Interviewer: What is the target?

Designer: An RsmD-family RNA methyltransferase from Mageeibacillus indolicus, and the binder is a nanobody. Every complex here is a computer model, and every binding outcome is a prediction drawn from it, not a measurement.

Interviewer: The target sequence is MPRVISGMARSIQLVCPKGRTTRPSADKTKEGIFNVLQARLSFAGLHVLDLFAGSGQLAIEALSRGAARATLVDRSNEARQAQIINLQKTHLTELADIYTTSVAGFLNQAAVRSEKFDLILMDPPYADLATFWQKNAAVLSSILSPGGILAVEGGKETELDKVVTDLQLFKHCHYGSAMVVFYMKNIIST

The starting nanobody is QVQLQESGGGLVQAGGSLRLSCAASERTDDIVDMGWFRQGPGKEREFAAAIRWNNGYKYYADSVKGRFTISRDNDKNTVYLQMNSLKPDDTAVYYCAAARYLIKLNPSNKEYYQYWGQGTQVTVSS

Structure prediction before any mutation:
């Protein structure tokens, strides 16, 4: 059972989408992600984008630690149901926007609207990561605020580009069978 | 580069109100936060209020909560500071500030901001 690790919703247990199971290292991976983020950003005021959100546990952790707003994107109705329950349990519903749509479709609309997110978290199916990244990394860069962070979870053998447009890889970490790659959007360009 | 132009300062009696404006020269999608700082006589520049441009989240110094309201108009690239129930201690030069990128600092910290206006004088008489 995933649970909120820190912040105002600490220790609340979260439900998983029907037909999904929690990975054994999920809480360890989440703690590791947020240790890296906490060293680099102040959570107050952040607008967070949680792609392939599932239960919403990453968005909820960010909100619990003080983020101002979160957008959750997952095409699955089962994910939507879990997100609604979990936002209610944590009393964070009013800080979140839920989109039950494809991630690629959401990204295209966000880019057309020139939307900006300060922190982007994504946990796609590991088998799909390489293809998704190849098609969408530039769009992810375009919707990330300057100085913002993109965190990408993948399997233990994940290898992604060190530089894509304005994204610069600054850290990768192993958490059991998961690897998380962190990018920062360049502050000074051209 | 971002240029910031403040307006709306002046002389007001205690208990009165003023509304400050700050217009930015560039599109607001290149700005992460805008804020107001003030510097009273013999004091260091101190934080008053700030707003996160992409979601409207607001920050206030304890000394102004409930009396000052920050707001934005995205169409005009402008931030406002509505100052009510003014006190003589609010007398200061008020500076508009803009941050164009996130760093590990709170928007209440003056070092978070890369661009500053020239300031507008607010004087509150007793």

Numbering runs sequentially along each chain, with no antibody scheme. Where is the site?

Designer: Mostly on target loops, around Leu41 to Leu46, Ala68, Lys116 to Asp118, Pro146 and Ile187, with Arg40 from a helix and His47 and Gly147 from strands. Each mutant is compared with the parent sequence, the best design up to that point.

Interviewer: Take phenylalanine in place of Lys104, in the nanobody's CDR3. The lysine hydrogen-bonds to the backbone of target Gln38 and lies against Arg40 and Leu41. Is that bad news for binding?

Designer: Yes, predicted binding suffers badly, and the mutant has no reliable docked position. A rigid ring probably cannot replace a flexible chain ending in a hydrogen-bond donor.

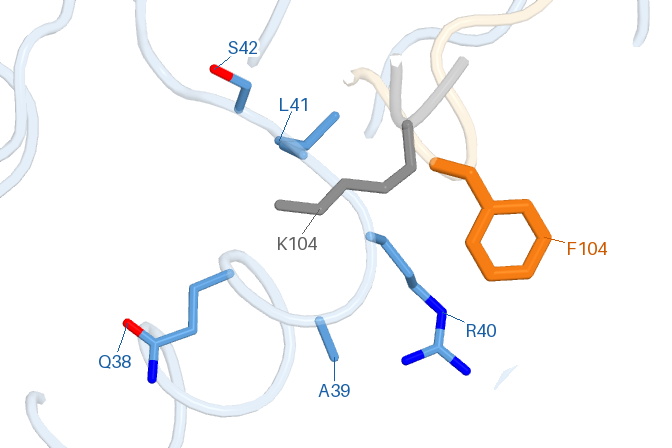
Phenylalanine in place of Lys104 near target Gln38, Arg40 and Leu41, with the old side chain gray, the new one orange and target residues blue. These views use one predicted model apiece and draw its polar contacts as dashes; the discussion ignores those that don't recur across predictions.

Interviewer: Nanobody Leu102, also in CDR3, nestles against target Leu46, Asp118 and Gly147, and shares a backbone hydrogen bond with Pro146. If asparagine took its place, would binding suffer?

Designer: Yes, severely, by prediction. No trustworthy complex emerges. Asparagine is about leucine's size but polar, which suggests this spot needs nonpolar contact.

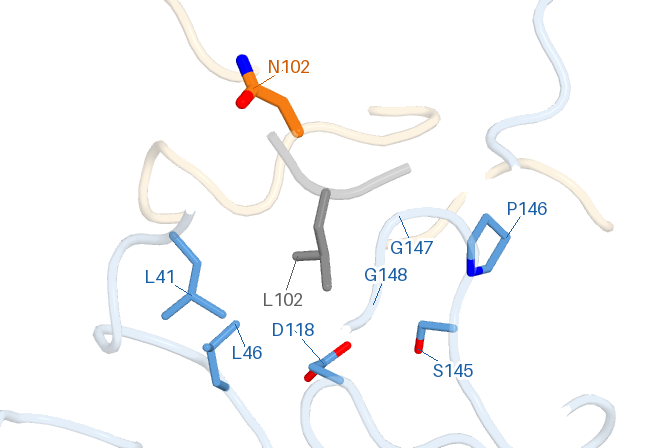
Asparagine in place of Leu102, with target Leu46, Asp118, Pro146 and Gly147.

Interviewer: In CDR2, Tyr57 rests on target Gly45 and Ala68. With isoleucine there, does binding go down?

Designer: It is predicted to fall steeply, and the placement becomes uncertain. Those small target residues may offer a flat surface that suits a ring better than a branched chain.

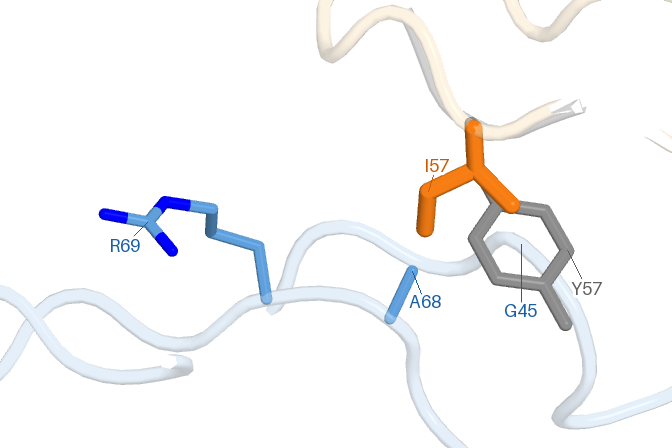
Isoleucine in place of Tyr57, laid onto the earlier design's pose beside target Gly45, Ala68 and Arg69.

Interviewer: Is tryptophan in place of Leu102, against target Leu46, Asp118 and Gly147, bad news?

Designer: Yes, the prediction is far worse, with no convincing fit. The double ring is probably too bulky for the space leucine fills.

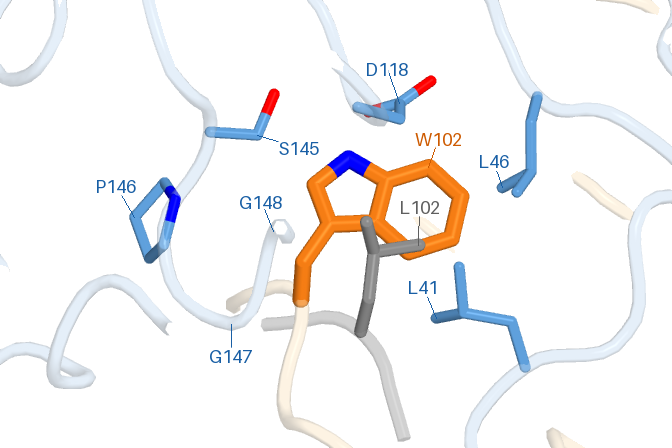
Tryptophan in place of Leu102, with target Leu46, Asp118, Pro146 and Gly147.

Interviewer: CDR2's Asn54 hydrogen-bonds to target Asp118 and the backbone of Lys116. If it became glycine, would binding suffer?

Designer: Yes, modelled binding weakens. Glycine keeps no lasting contact with the target. Nanobody Tyr59 gains a hydrogen bond to the backbone of target Gly45, but that apparently does not make up for losing the polar side chain.

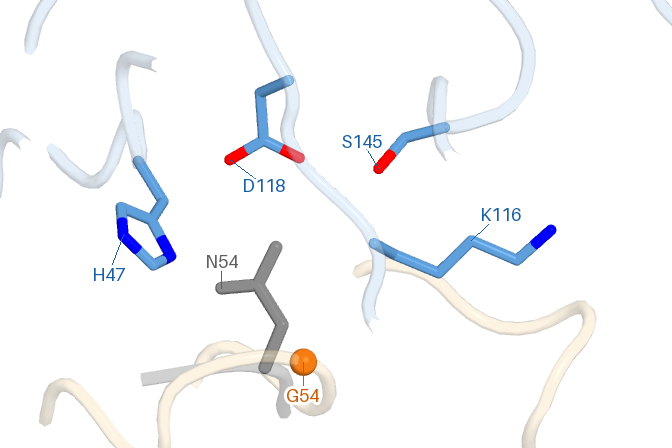
Glycine in place of Asn54, near target His47, Lys116 and Asp118.

Interviewer: With phenylalanine in place of Leu102, which meets target Leu46, Asp118 and Gly147, does binding drop?

Designer: Sharply, in the prediction, and the nanobody finds no dependable position. Being hydrophobic seems insufficient here, since size and shape probably matter too.

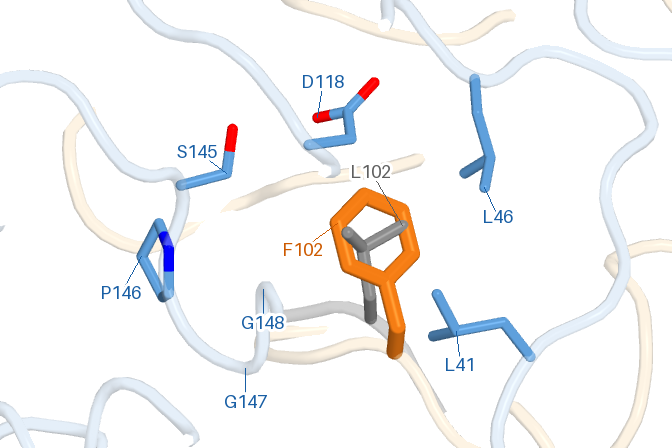
Phenylalanine in place of Leu102, with target Leu46, Asp118, Pro146 and Gly147.

Interviewer: What about leucine in place of Lys104, the residue touching target Gln38, Arg40 and Leu41? Bad news?

Designer: Yes, expected binding is much poorer, and the docking is unreliable. Leucine offers nonpolar surface, but like phenylalanine it lacks lysine's reach and charged tip, which may be what counts.

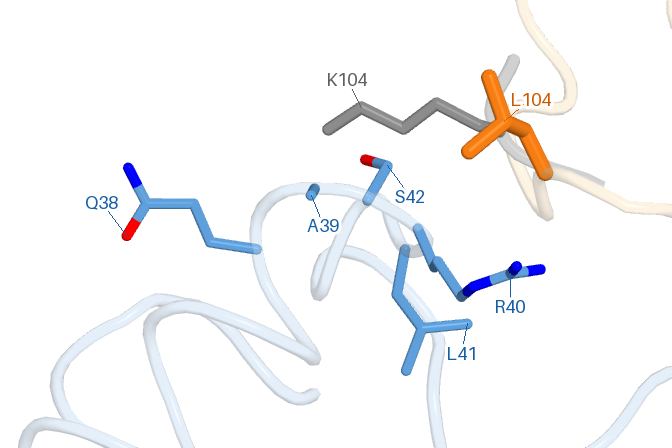
Leucine in place of Lys104, beside target Gln38, Arg40 and Leu41.

Interviewer: Asn55 in CDR2 hydrogen-bonds to the backbone of target Gly45. Would binding suffer with arginine in its place?

Designer: Yes, it is predicted to decline. Arginine leans on target His47 and forms a salt bridge with Glu115, but the Gly45 bond disappears, as does nanobody Asn54's bond to target Asp118. Those short-range bonds seem worth more than the new charge pair.

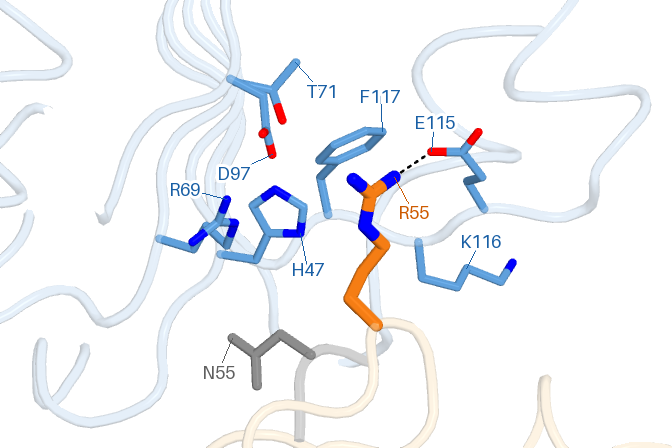
Arginine in place of Asn55, with target His47, Glu115 and Lys116.

Interviewer: Put serine in place of Leu102, against target Leu46, Asp118 and Gly147. Does binding go down?

Designer: Yes, a long way in the models, which cannot settle on a complex. Small, polar serine probably leaves the space unfilled.

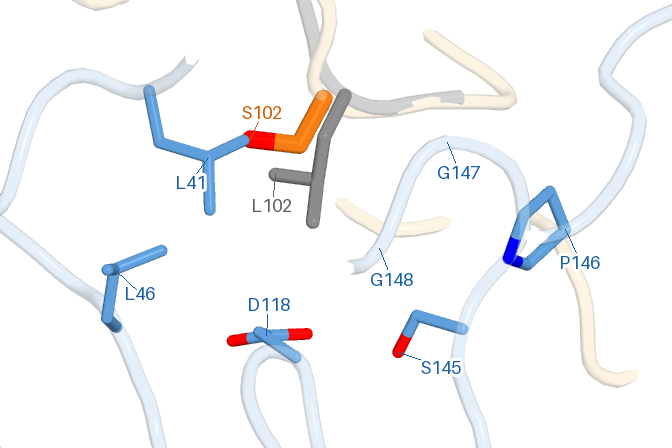
Serine in place of Leu102, laid onto the earlier design's pose near target Leu46, Asp118, Pro146 and Gly147.

Interviewer: Asn106 in CDR3 has no consistent contact with the target. Is leucine in its place bad news?

Designer: No, good news: predicted binding rises, and this mutant becomes the parent sequence. Leucine only grazes target Ser42 and Ala44. A little nonpolar cover may help, but such light contact does not fully explain the gain.

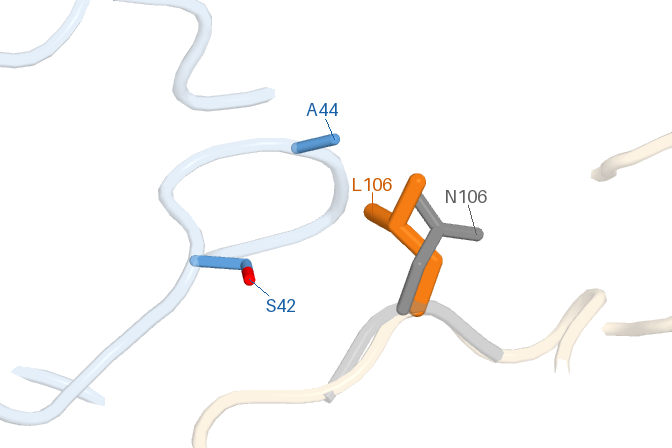
Leucine in place of Asn106, near target Ser42 and Ala44.

Interviewer: In this parent, Asn54 touches target Lys116 and hydrogen-bonds to its backbone and to Asp118. If serine replaced it, would binding suffer?

Designer: No, it is expected to improve, so the swap is kept. Serine retains the Asp118 bond, sits against Lys116 and His47, and trades the Lys116 hydrogen bond for a backbone-mediated one with His47. Nanobody Arg52 loses its close packing with target Gly45. Serine probably lets the loop settle closer while still offering the donor that glycine lacks.

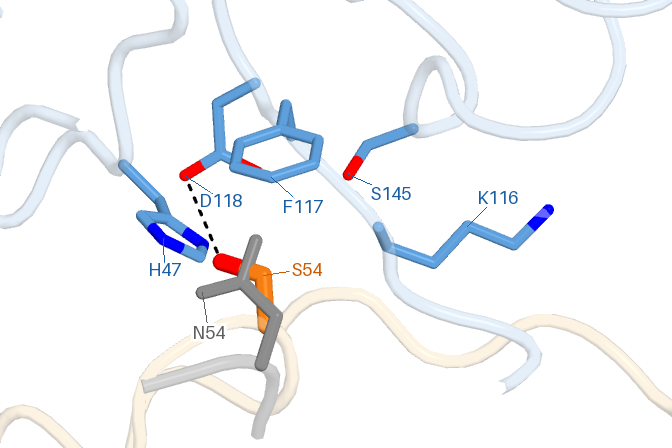
Serine in place of Asn54, with target His47, Lys116 and Asp118.

Interviewer: Now serine in place of Tyr57, together with isoleucine in place of Lys104. The tyrosine covers target Gly45 and Ala68. The lysine lies along Arg40 and Leu41, bonding to the backbones of Gln38 and Arg40. Does binding go down?

Designer: Yes, the predicted loss is large, with no credible docked arrangement. Neither swap can be blamed alone, though earlier replacements suggest both positions are sensitive.

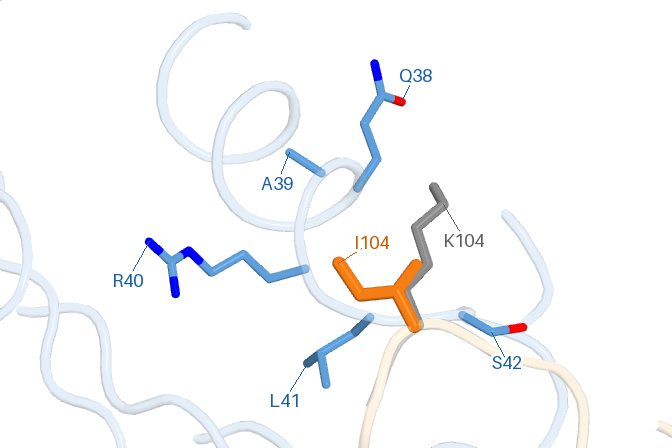
Isoleucine in place of Lys104, laid onto the earlier design's pose beside target Gln38, Arg40 and Leu41.

Interviewer: Consider leucine in place of Ile103 with phenylalanine in place of Leu106, both in CDR3. Ile103 brushes target Arg40 and Ser42, and Leu106 brushes Ser42 and Ala44. Bad news?

Designer: Yes, computed binding suffers, so the parent stays. Phenylalanine presses against Ser42 and the new leucine just reaches Arg40, but nanobody Lys104 loses its backbone bond with Arg40. The pair may nudge the loop out of position, though their effects cannot be separated.

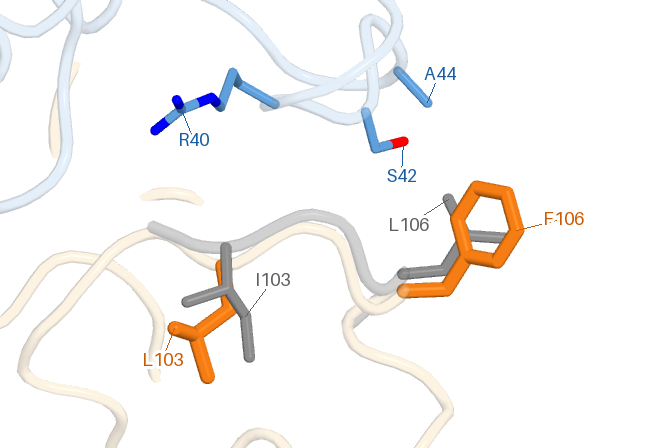
Phenylalanine in place of Leu106 and leucine in place of Ile103, near target Arg40, Ser42 and Ala44.

Interviewer: If asparagine alone replaced Ile103, with its faint contacts to target Arg40 and Ser42, would binding suffer?

Designer: No, the prediction improves, and this becomes the parent sequence. Asn103 forms a backbone-to-backbone hydrogen bond with Ser42. The side chain's role is probably indirect: without isoleucine's branching next to the backbone, the loop may align more easily.

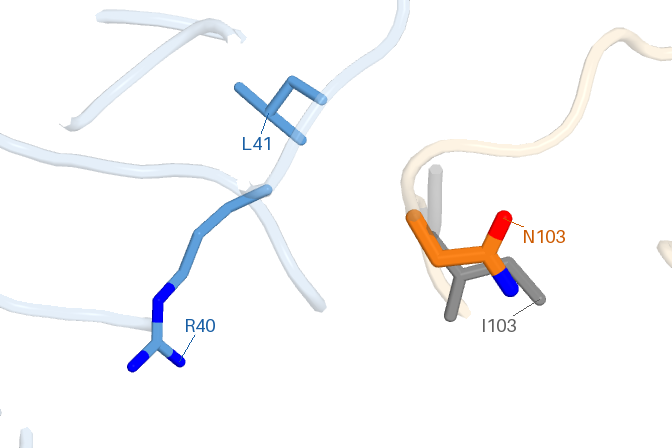
Asparagine in place of Ile103, near target Arg40 and Leu41.

Interviewer: Leu102 now contacts target Asp118 and Gly147, and still bonds to the Pro146 backbone. With valine in its place, does binding go down?

Designer: Yes, it is predicted to weaken, so leucine stays. Valine preserves those interactions and also touches Leu41, so the contacts do not explain the loss. Perhaps the shorter chain fills the space less snugly.

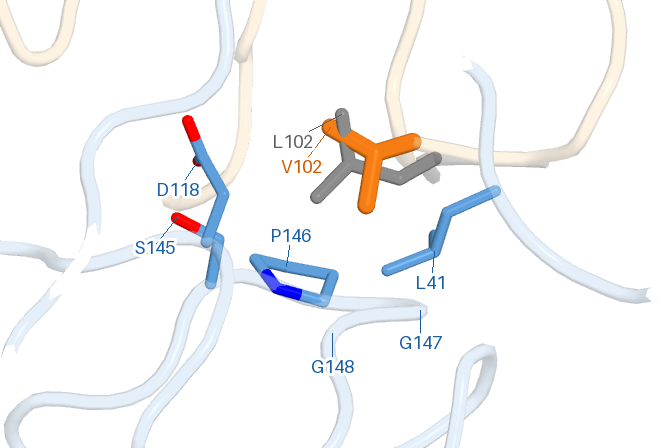
Valine in place of Leu102, with target Leu41, Asp118, Pro146 and Gly147.

Interviewer: Take proline in place of Val32 in CDR1, with tryptophan in place of Tyr59 in CDR2. The valine touches target Pro146, while the tyrosine rests on Gly45 and hydrogen-bonds to the Ala44 backbone. Is that bad news?

Designer: No, predicted binding rises, and both swaps are kept. Proline still meets Pro146, tryptophan covers Gly45 without the Ala44 bond, and nanobody Trp53 gains contact with target Lys116. Proline may stiffen its loop and tryptophan may offer a broader face, but neither can be credited separately.

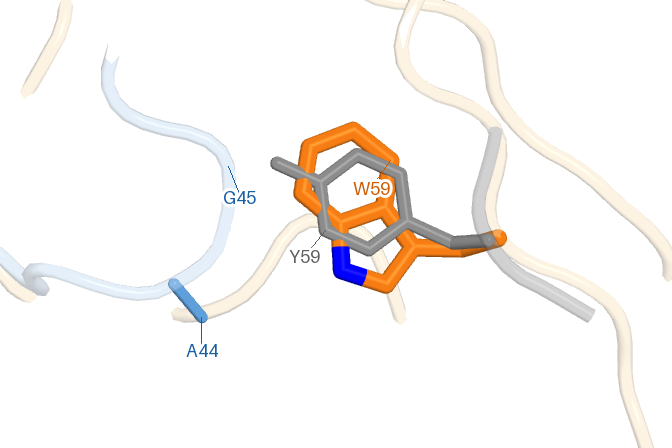
Tryptophan in place of Tyr59, beside target Ala44 and Gly45.

Interviewer: Which design comes out best overall?

Designer: That one, carrying Pro32, Ser54, Trp59, Asn103 and Leu106. It is predicted to bind far better than the start, with a confidently modelled interface. Its sequence is QVQLQESGGGLVQAGGSLRLSCAASERTDDIPDMGWFRQGPGKEREFAAAIRWSNGYKWYADSVKGRFTISRDNDKNTVYLQMNSLKPDDTAVYYCAAARYLNKLLPSNKEYYQYWGQGTQVTVSS

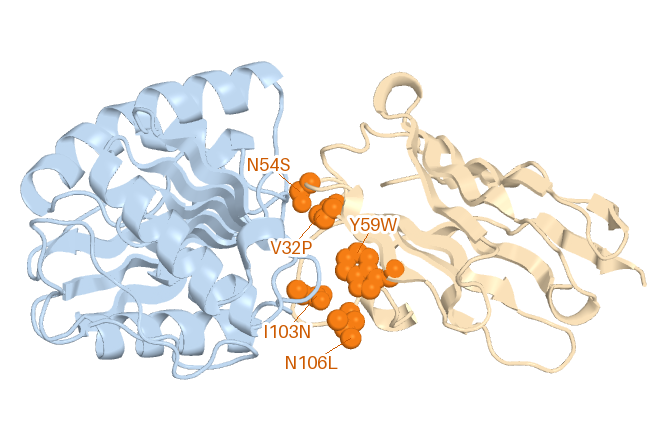
The whole final complex, with the target pale blue, the nanobody pale orange and side chains that differ from the start as orange spheres.

Interviewer: So what does this target want from a binder?

Designer: The predictions favor a close fit to its loops, with hydrogen bonds to exposed backbone. In CDR3, that means leucine at 102 against target Asp118 and Gly147, lysine at 104 along Arg40 and Leu41, asparagine at 103 by Ser42, and leucine at 106. Nanobody Tyr101 covers target Pro146 and Ile187, though it is never varied.

In CDR2, they favor a small hydrogen-bond donor at 54 facing target Asp118, which also forms a salt bridge with the unvaried Arg52. Asparagine at 55 bonds to target Gly45, and aromatic rings at 57 and 59 cover it, with Trp59 supported only alongside Pro32.

They argue against aromatic, polar or shorter side chains at 102, hydrophobic replacements for Lys104, removing the ring at 57, glycine at 54, and arginine at 55, where a new salt bridge comes at the cost of existing hydrogen bonds.